Scientist: The target is a Cupin 2 conserved barrel domain-containing protein from Pseudomonadota: MSAAPGPHRFDDVRVILAPNGTATTKAITPNFYAELDGEFNNFEGHILVMAHSFSEDWGMWEMHPMGDEIVVLQEGDVDFVLWRDGAEAVLNIQEPGSYVVVPQGVWHTARPHKKTSMIFFTPGQGTRNEATPG

The starting nanobody, numbered sequentially along its chain, is: QVQLVESGGGSVQAGGSLRLSCAASGYTDGILLMAWFRQAPGKGDERVAVINVDSGSTNYADSVKGRFTISQDNAKNTVYLQMNSLKPEDTALYYCASSDHIHGPSDYDNWGQGTQVTVSS

Modelled complex:
């Protein structure tokens, strides 16, 4: 048995999906991210499911080389920005339940118009963060 | 646990320069990002600079771009904020933060106590 089924809140507990679809709940601690590679086979083929709230532009661009990311709006108003063909492709998201599929290898960032909360399904293996896309 | 200690704050006339330091100690191997924030009287927190400690990539708030530079000393887990052409509106408590997570810097795991910068006209 991998964990009690819940109910859980993303404020307290996140989910890791293994390549075979097995879900493991993992409590949020100061070392949460540092523990993922050791606990989950260098995060090979795994998906991190979490909620994150933010009111400021992300300070970096992100890229996930090992899979597609799904980002779902819970509430807020945000410009979700993809770097495609050498230019910014801005996707404004305002309707709760709306989502974006970020293709593998695509640099992206977020620029909120107000406090925004989203749920992320992130293929975390090999994720990079840089000040500029590319 | 990571501990962050700032130093280098003080008073300076407008147009002057200061260099702040933030020393990280404890369990520092997991740190991905280091950032400088400031809080001016009566205002919310502002992230003024951030650095990816592995790649050296940096980003700045528009309000300080061209005047402030974030840099690091990898051997010591120390980041610096070089502040040039200071203005009275730069007066604030400056503090550093560290993060090992993705999805932007709004979720910082560790915070310093801060160092006061006062810029007189």

Colleague: The structures and binding changes are all computed predictions, unconfirmed by measurement.

Scientist: Is binding lost with S106N and D109R in CDR3?

Colleague: No, a gain is predicted, and this becomes the working design. Ser106 only grazed target His52, whereas Asn106 hydrogen-bonds to it through its backbone. Asp109 had no steady partner, while Arg109 bonds to the backbone of target Thr29, despite the like charge of target Arg14 nearby. Either swap could be responsible.

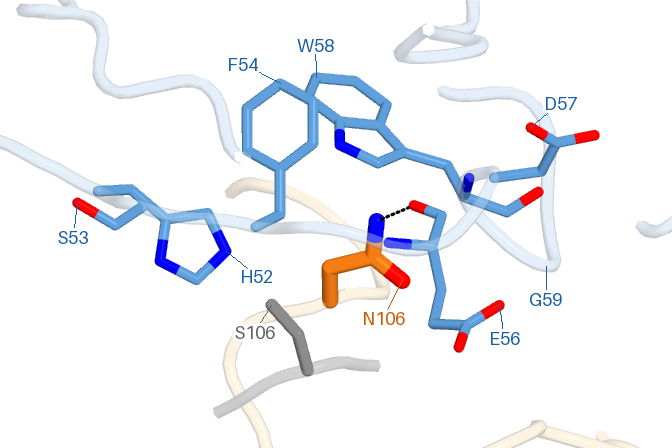
S106N near target His52 and Trp58, with the old side chain gray, the new one orange and target residues blue. The close-ups each come from a single predicted structure, whose polar contacts are dashed; the description keeps to bonds found in a majority of the models.

Scientist: Would Y27L in CDR1 with P105V in CDR3 compromise the hold?

Colleague: Yes, the predicted hold weakens. Binder position 27 is peripheral either way. Pro105 rested against target Trp58, and Val105 adds target His52, Phe120 and a backbone bond to Glu62. Those extra contacts don't explain the decline.

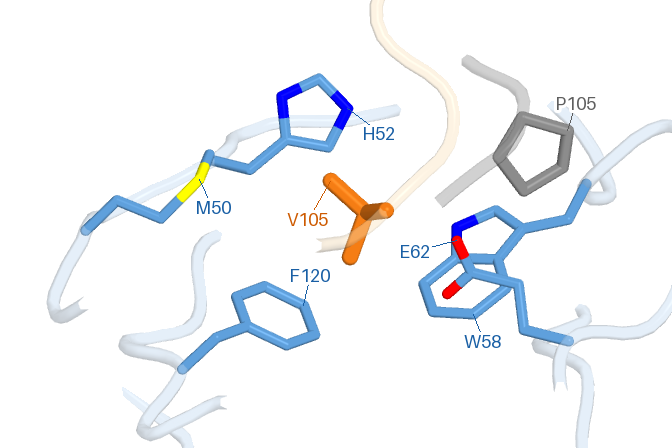
P105V among target His52, Trp58, Glu62 and Phe120, with the old binder laid onto the new pose.

Scientist: Does D107E in CDR3 make a better binder?

Colleague: Yes, a much better one by prediction, so it joins the working design. Glu107 keeps the salt bridge to target Arg14 and the hydrogen bond to Tyr33, and now lies against Tyr33 instead of His52. The extra methylene may let the acid reach its partners more comfortably. Binder Arg47 also gains a salt bridge to target Glu56.

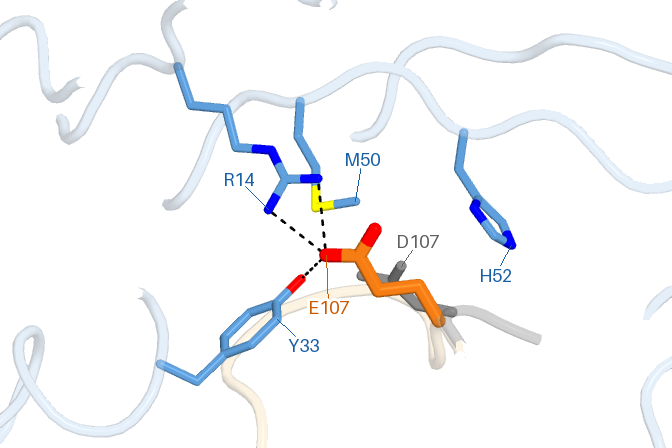
D107E beside target Arg14, Tyr33 and His52.

Scientist: Do H101M and I102W in CDR3 improve binding?

Colleague: No, predicted binding is far worse. Binder position 101 only brushes the target either way. Ile102 leaned on target Tyr33, and Trp102 spreads onto Leu36, Phe43, Gly124 and Gln125 too. Meanwhile binder His103 loses its Phe43 contact and its bonds to target Asp37 and Gly124, suggesting that the tryptophan displaces it.

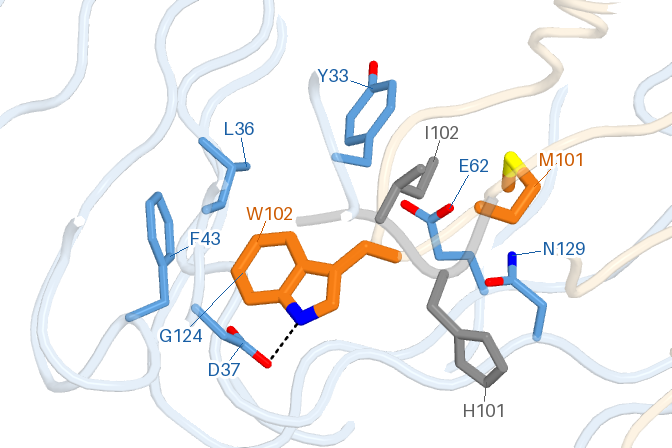
I102W and H101M near target Tyr33, Leu36, Asp37 and Phe43.

Scientist: Is binding lost with I102F alone?

Colleague: Yes, it declines sharply in the model. Phe102 sits against target Tyr33 just as Ile102 did, so the contacts offer no explanation. Together with the tryptophan result, this suggests that bulky aromatics fit poorly here.

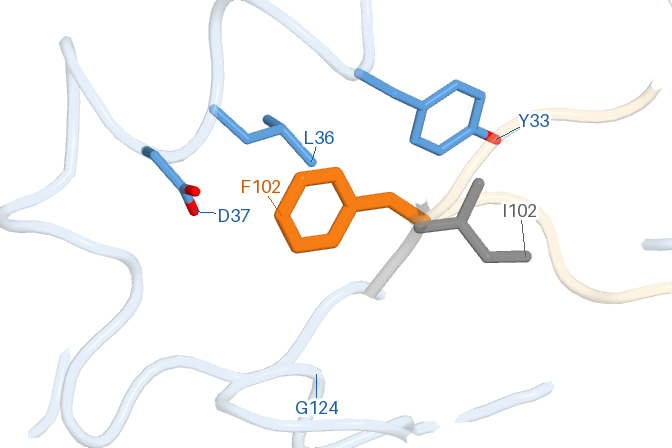
I102F near target Tyr33 and Leu36.

Scientist: Would S55N in CDR2 with G104S in CDR3 compromise the hold?

Colleague: Yes, severely, according to the prediction. Asn55 keeps serine's bond to target Glu130 and adds one to the Asn129 backbone. Gly104 made only glancing contacts. Ser104 presses on target Met50, while binder Pro105 leaves target Met50, His52 and Phe120. The loop may need glycine's small size, though neither swap is isolated.

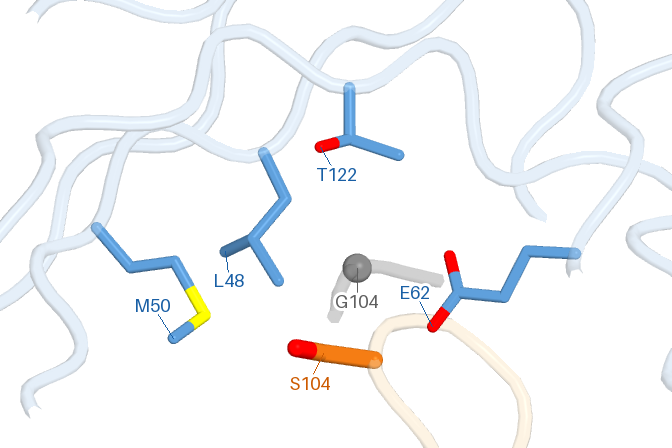
G104S near target Leu48, Met50, Glu62 and Thr122.

Scientist: Do D100E and H103D in CDR3 make a better binder?

Colleague: No, the prediction is far worse, with no reliable pose to inspect. Asp100 lay against target Tyr33. His103 nestled among target Leu36, Phe43 and Gly124 and bonded to Asp37. An aspartate there would plausibly repel Asp37 and suit the hydrophobic neighbors poorly.

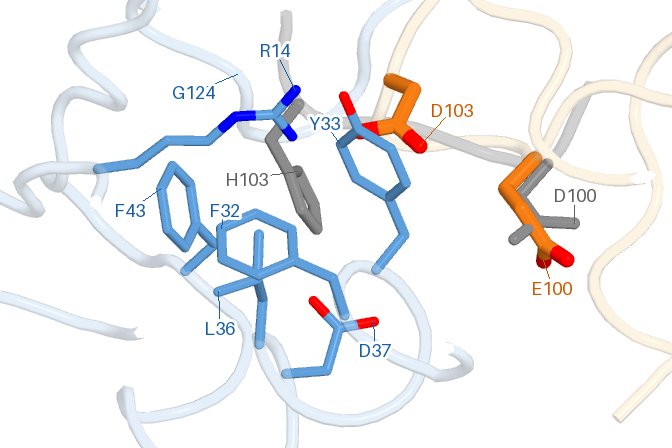
H103D and D100E laid onto the earlier design's pose, near target Tyr33, Leu36, Asp37 and Phe43.

Scientist: Do H103P and N106G improve binding?

Colleague: No, they make computed binding much worse. Pro103 has none of histidine's hydrogen bonds and only skims the target. Asn106 bonded to target His52, Glu62 and Asn129, whereas Gly106 just grazes Trp58. Binder Glu107 also loses target Tyr33. Any of these losses could contribute.

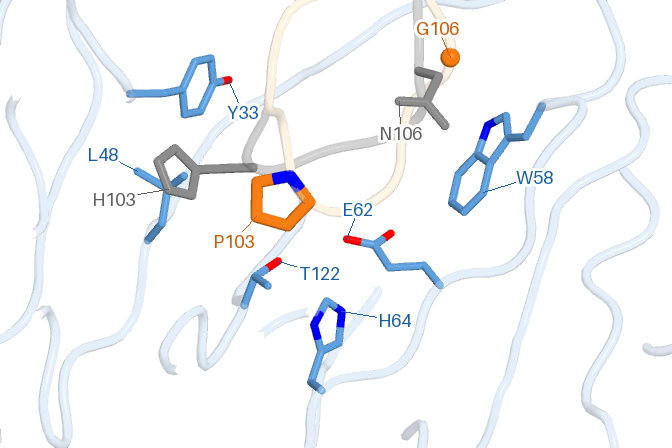
H103P and N106G near target Tyr33, Trp58 and Glu62, with the old binder laid onto the new pose.

Scientist: Is binding lost with S57N in CDR2?

Colleague: Yes, a large loss is predicted, and the pose becomes uncertain. Ser57 bonded to target Glu130 and the Ala131 backbone. Asparagine can also form hydrogen bonds, but its longer amide may not fit that spacing.

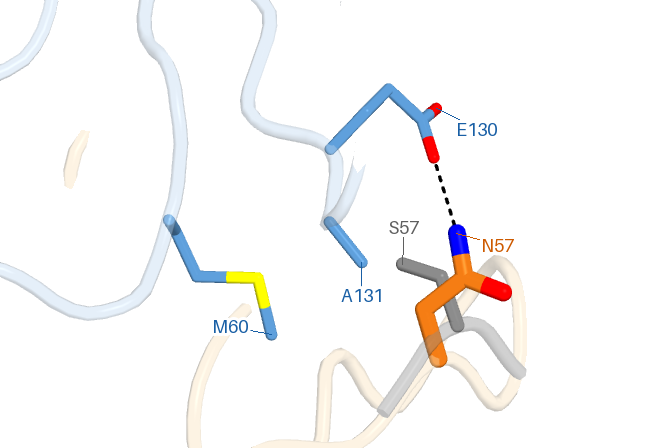
S57N beside target Glu130 and Ala131.

Scientist: Would E107S compromise the hold?

Colleague: Yes, a far weaker hold is expected, again without a dependable pose. Serine is short and neutral, so it cannot replace Glu107's salt bridge to target Arg14 and probably falls short of Tyr33. Both charge and reach appear to matter.

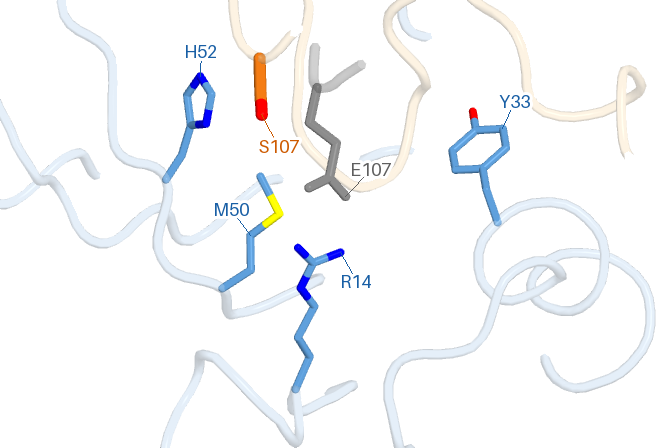
E107S near target Arg14 and Tyr33.

Scientist: Do N106G and R109D make a better binder?

Colleague: No, a much worse one in the model. Gly106 gives up asparagine's hydrogen bonds. Arg109 bonded to target Thr29 and lay against Tyr33, while Asp109 finds no lasting partner. The pose shifts, and binder Arg47 loses target Glu56, so the effects extend beyond the swapped residues.

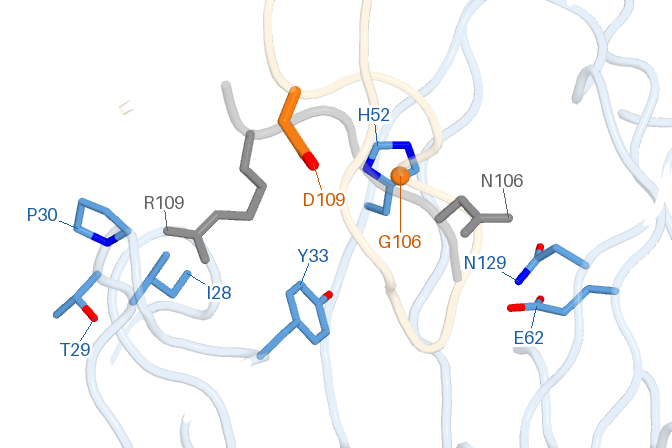
N106G and R109D near target Thr29, Tyr33, His52 and Glu62.

Scientist: Do Y27V and S57T improve binding?

Colleague: No, predicted binding falls steeply. Val27 loses tyrosine's faint touch on target Ala34. Thr57 keeps the bond to target Glu130 but drops the one to Ala131. Its added methyl may misalign the hydroxyl, consistent with the tight spacing inferred from S57N, but Y27V could share the blame.

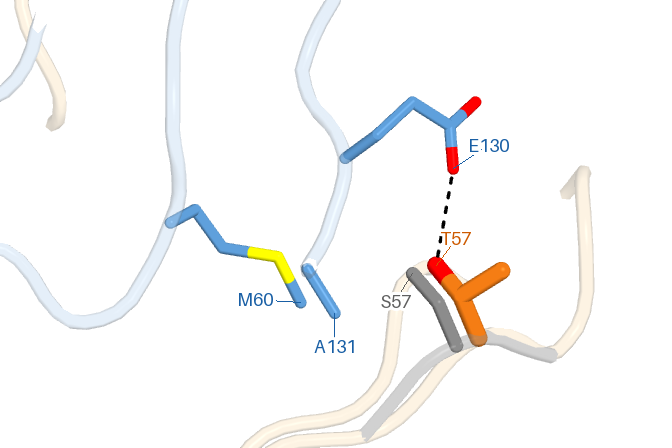
S57T beside target Glu130 and Ala131.

Scientist: Is binding lost with L32G in CDR1 and P105L?

Colleague: Yes, it declines in the prediction. Gly32 loses leucine's contact with target Asn129. Pro105 fitted against target Met50, His52, Trp58 and Phe120, but Leu105 keeps only Trp58, and binder Asn106 loses its bonds to His52 and Glu62. Proline's rigid ring may help position its neighbor.

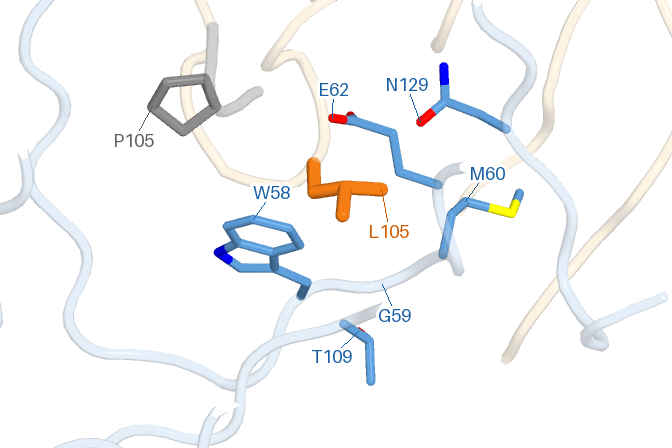
P105L near target Trp58, Glu62 and Asn129, with the old binder laid onto the new pose.

Scientist: Would D100E with I102P compromise the hold?

Colleague: Unlikely; the predicted hold tightens, and this becomes the working design. Both positions still rest on target Tyr33. Binder Tyr27 settles against target Ala34 and binder Arg109 adds a bond to the Pro30 backbone, although binder His103 loses its bond to target Gly124. Proline may steady the loop, but neither swap can be credited alone. Since Glu100 is tolerated here, H103D looks the likelier culprit in their shared candidate.

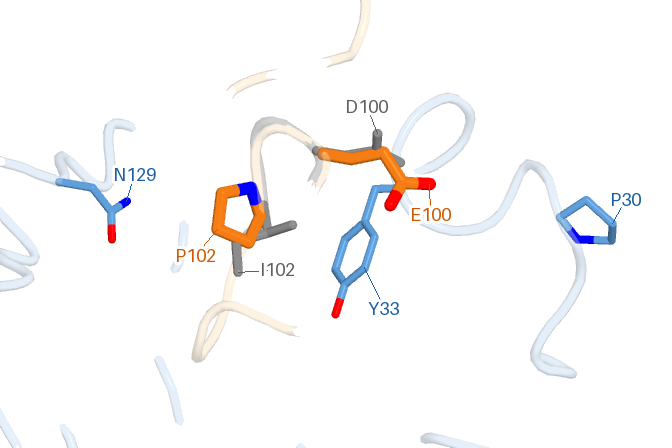
I102P and D100E near target Pro30 and Tyr33.

Scientist: Do I51W in CDR2 and P105F make a better binder?

Colleague: No, the computed result is far worse. Binder position 51 only brushes target Met60 either way. Phe105 keeps just target Met50 from proline's contacts, perhaps because it is too large for the site. Binder Arg47 also loses its salt bridge to target Glu56, and binder Ser57 its bond to Ala131.

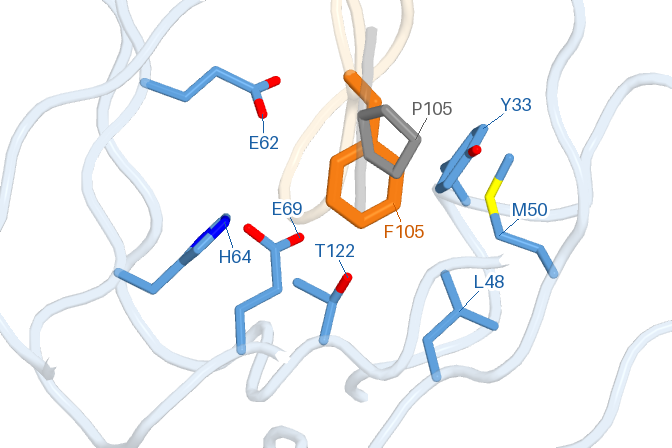
P105F near target Leu48, Met50 and Glu62.

Scientist: Which design is best overall?

Colleague: The one carrying D100E, I102P, S106N, D107E and D109R. It has a confidently modelled interface and is predicted to bind far better than the start: QVQLVESGGGSVQAGGSLRLSCAASGYTDGILLMAWFRQAPGKGDERVAVINVDSGSTNYADSVKGRFTISQDNAKNTVYLQMNSLKPEDTALYYCASSEHPHGPNEYRNWGQGTQVTVSS

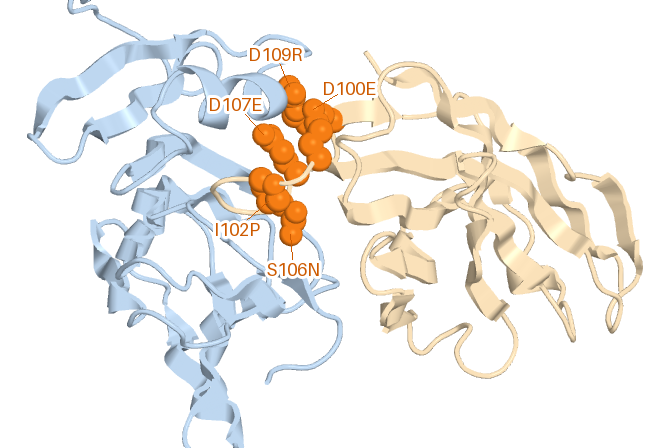
The final complex, target pale blue and binder pale orange, with side chains that differ from the start as orange spheres.

Scientist: So what does this target want from a binder?

Colleague: The predictions favor a closely fitted CDR3. Binder position 107 needs a long acid to reach target Arg14 and Tyr33. Histidine at 103 suits the target's Leu36, Asp37 and Phe43 patch, and compact proline at 105 suits its Met50, His52, Trp58 and Phe120. Binder Asn106 and Arg109 supply hydrogen bonds, while Glu100 and Pro102 lie against target Tyr33.

Outside that loop, the predictions favor a small hydroxyl at binder position 57 for target Glu130 and Ala131. The binder's Leu33 and Val50 cover target Met60, and its framework Arg47 pairs with target Glu56, though none of these was varied.

Avoid aromatics at binder position 102, a larger residue at 57 and loss of the acid at 107. Replacing His103, Gly104, Pro105 or Asn106 also looks risky, although those swaps always came paired with another. Extra contacts alone do not guarantee better predicted binding, especially when they cost a neighbor its own.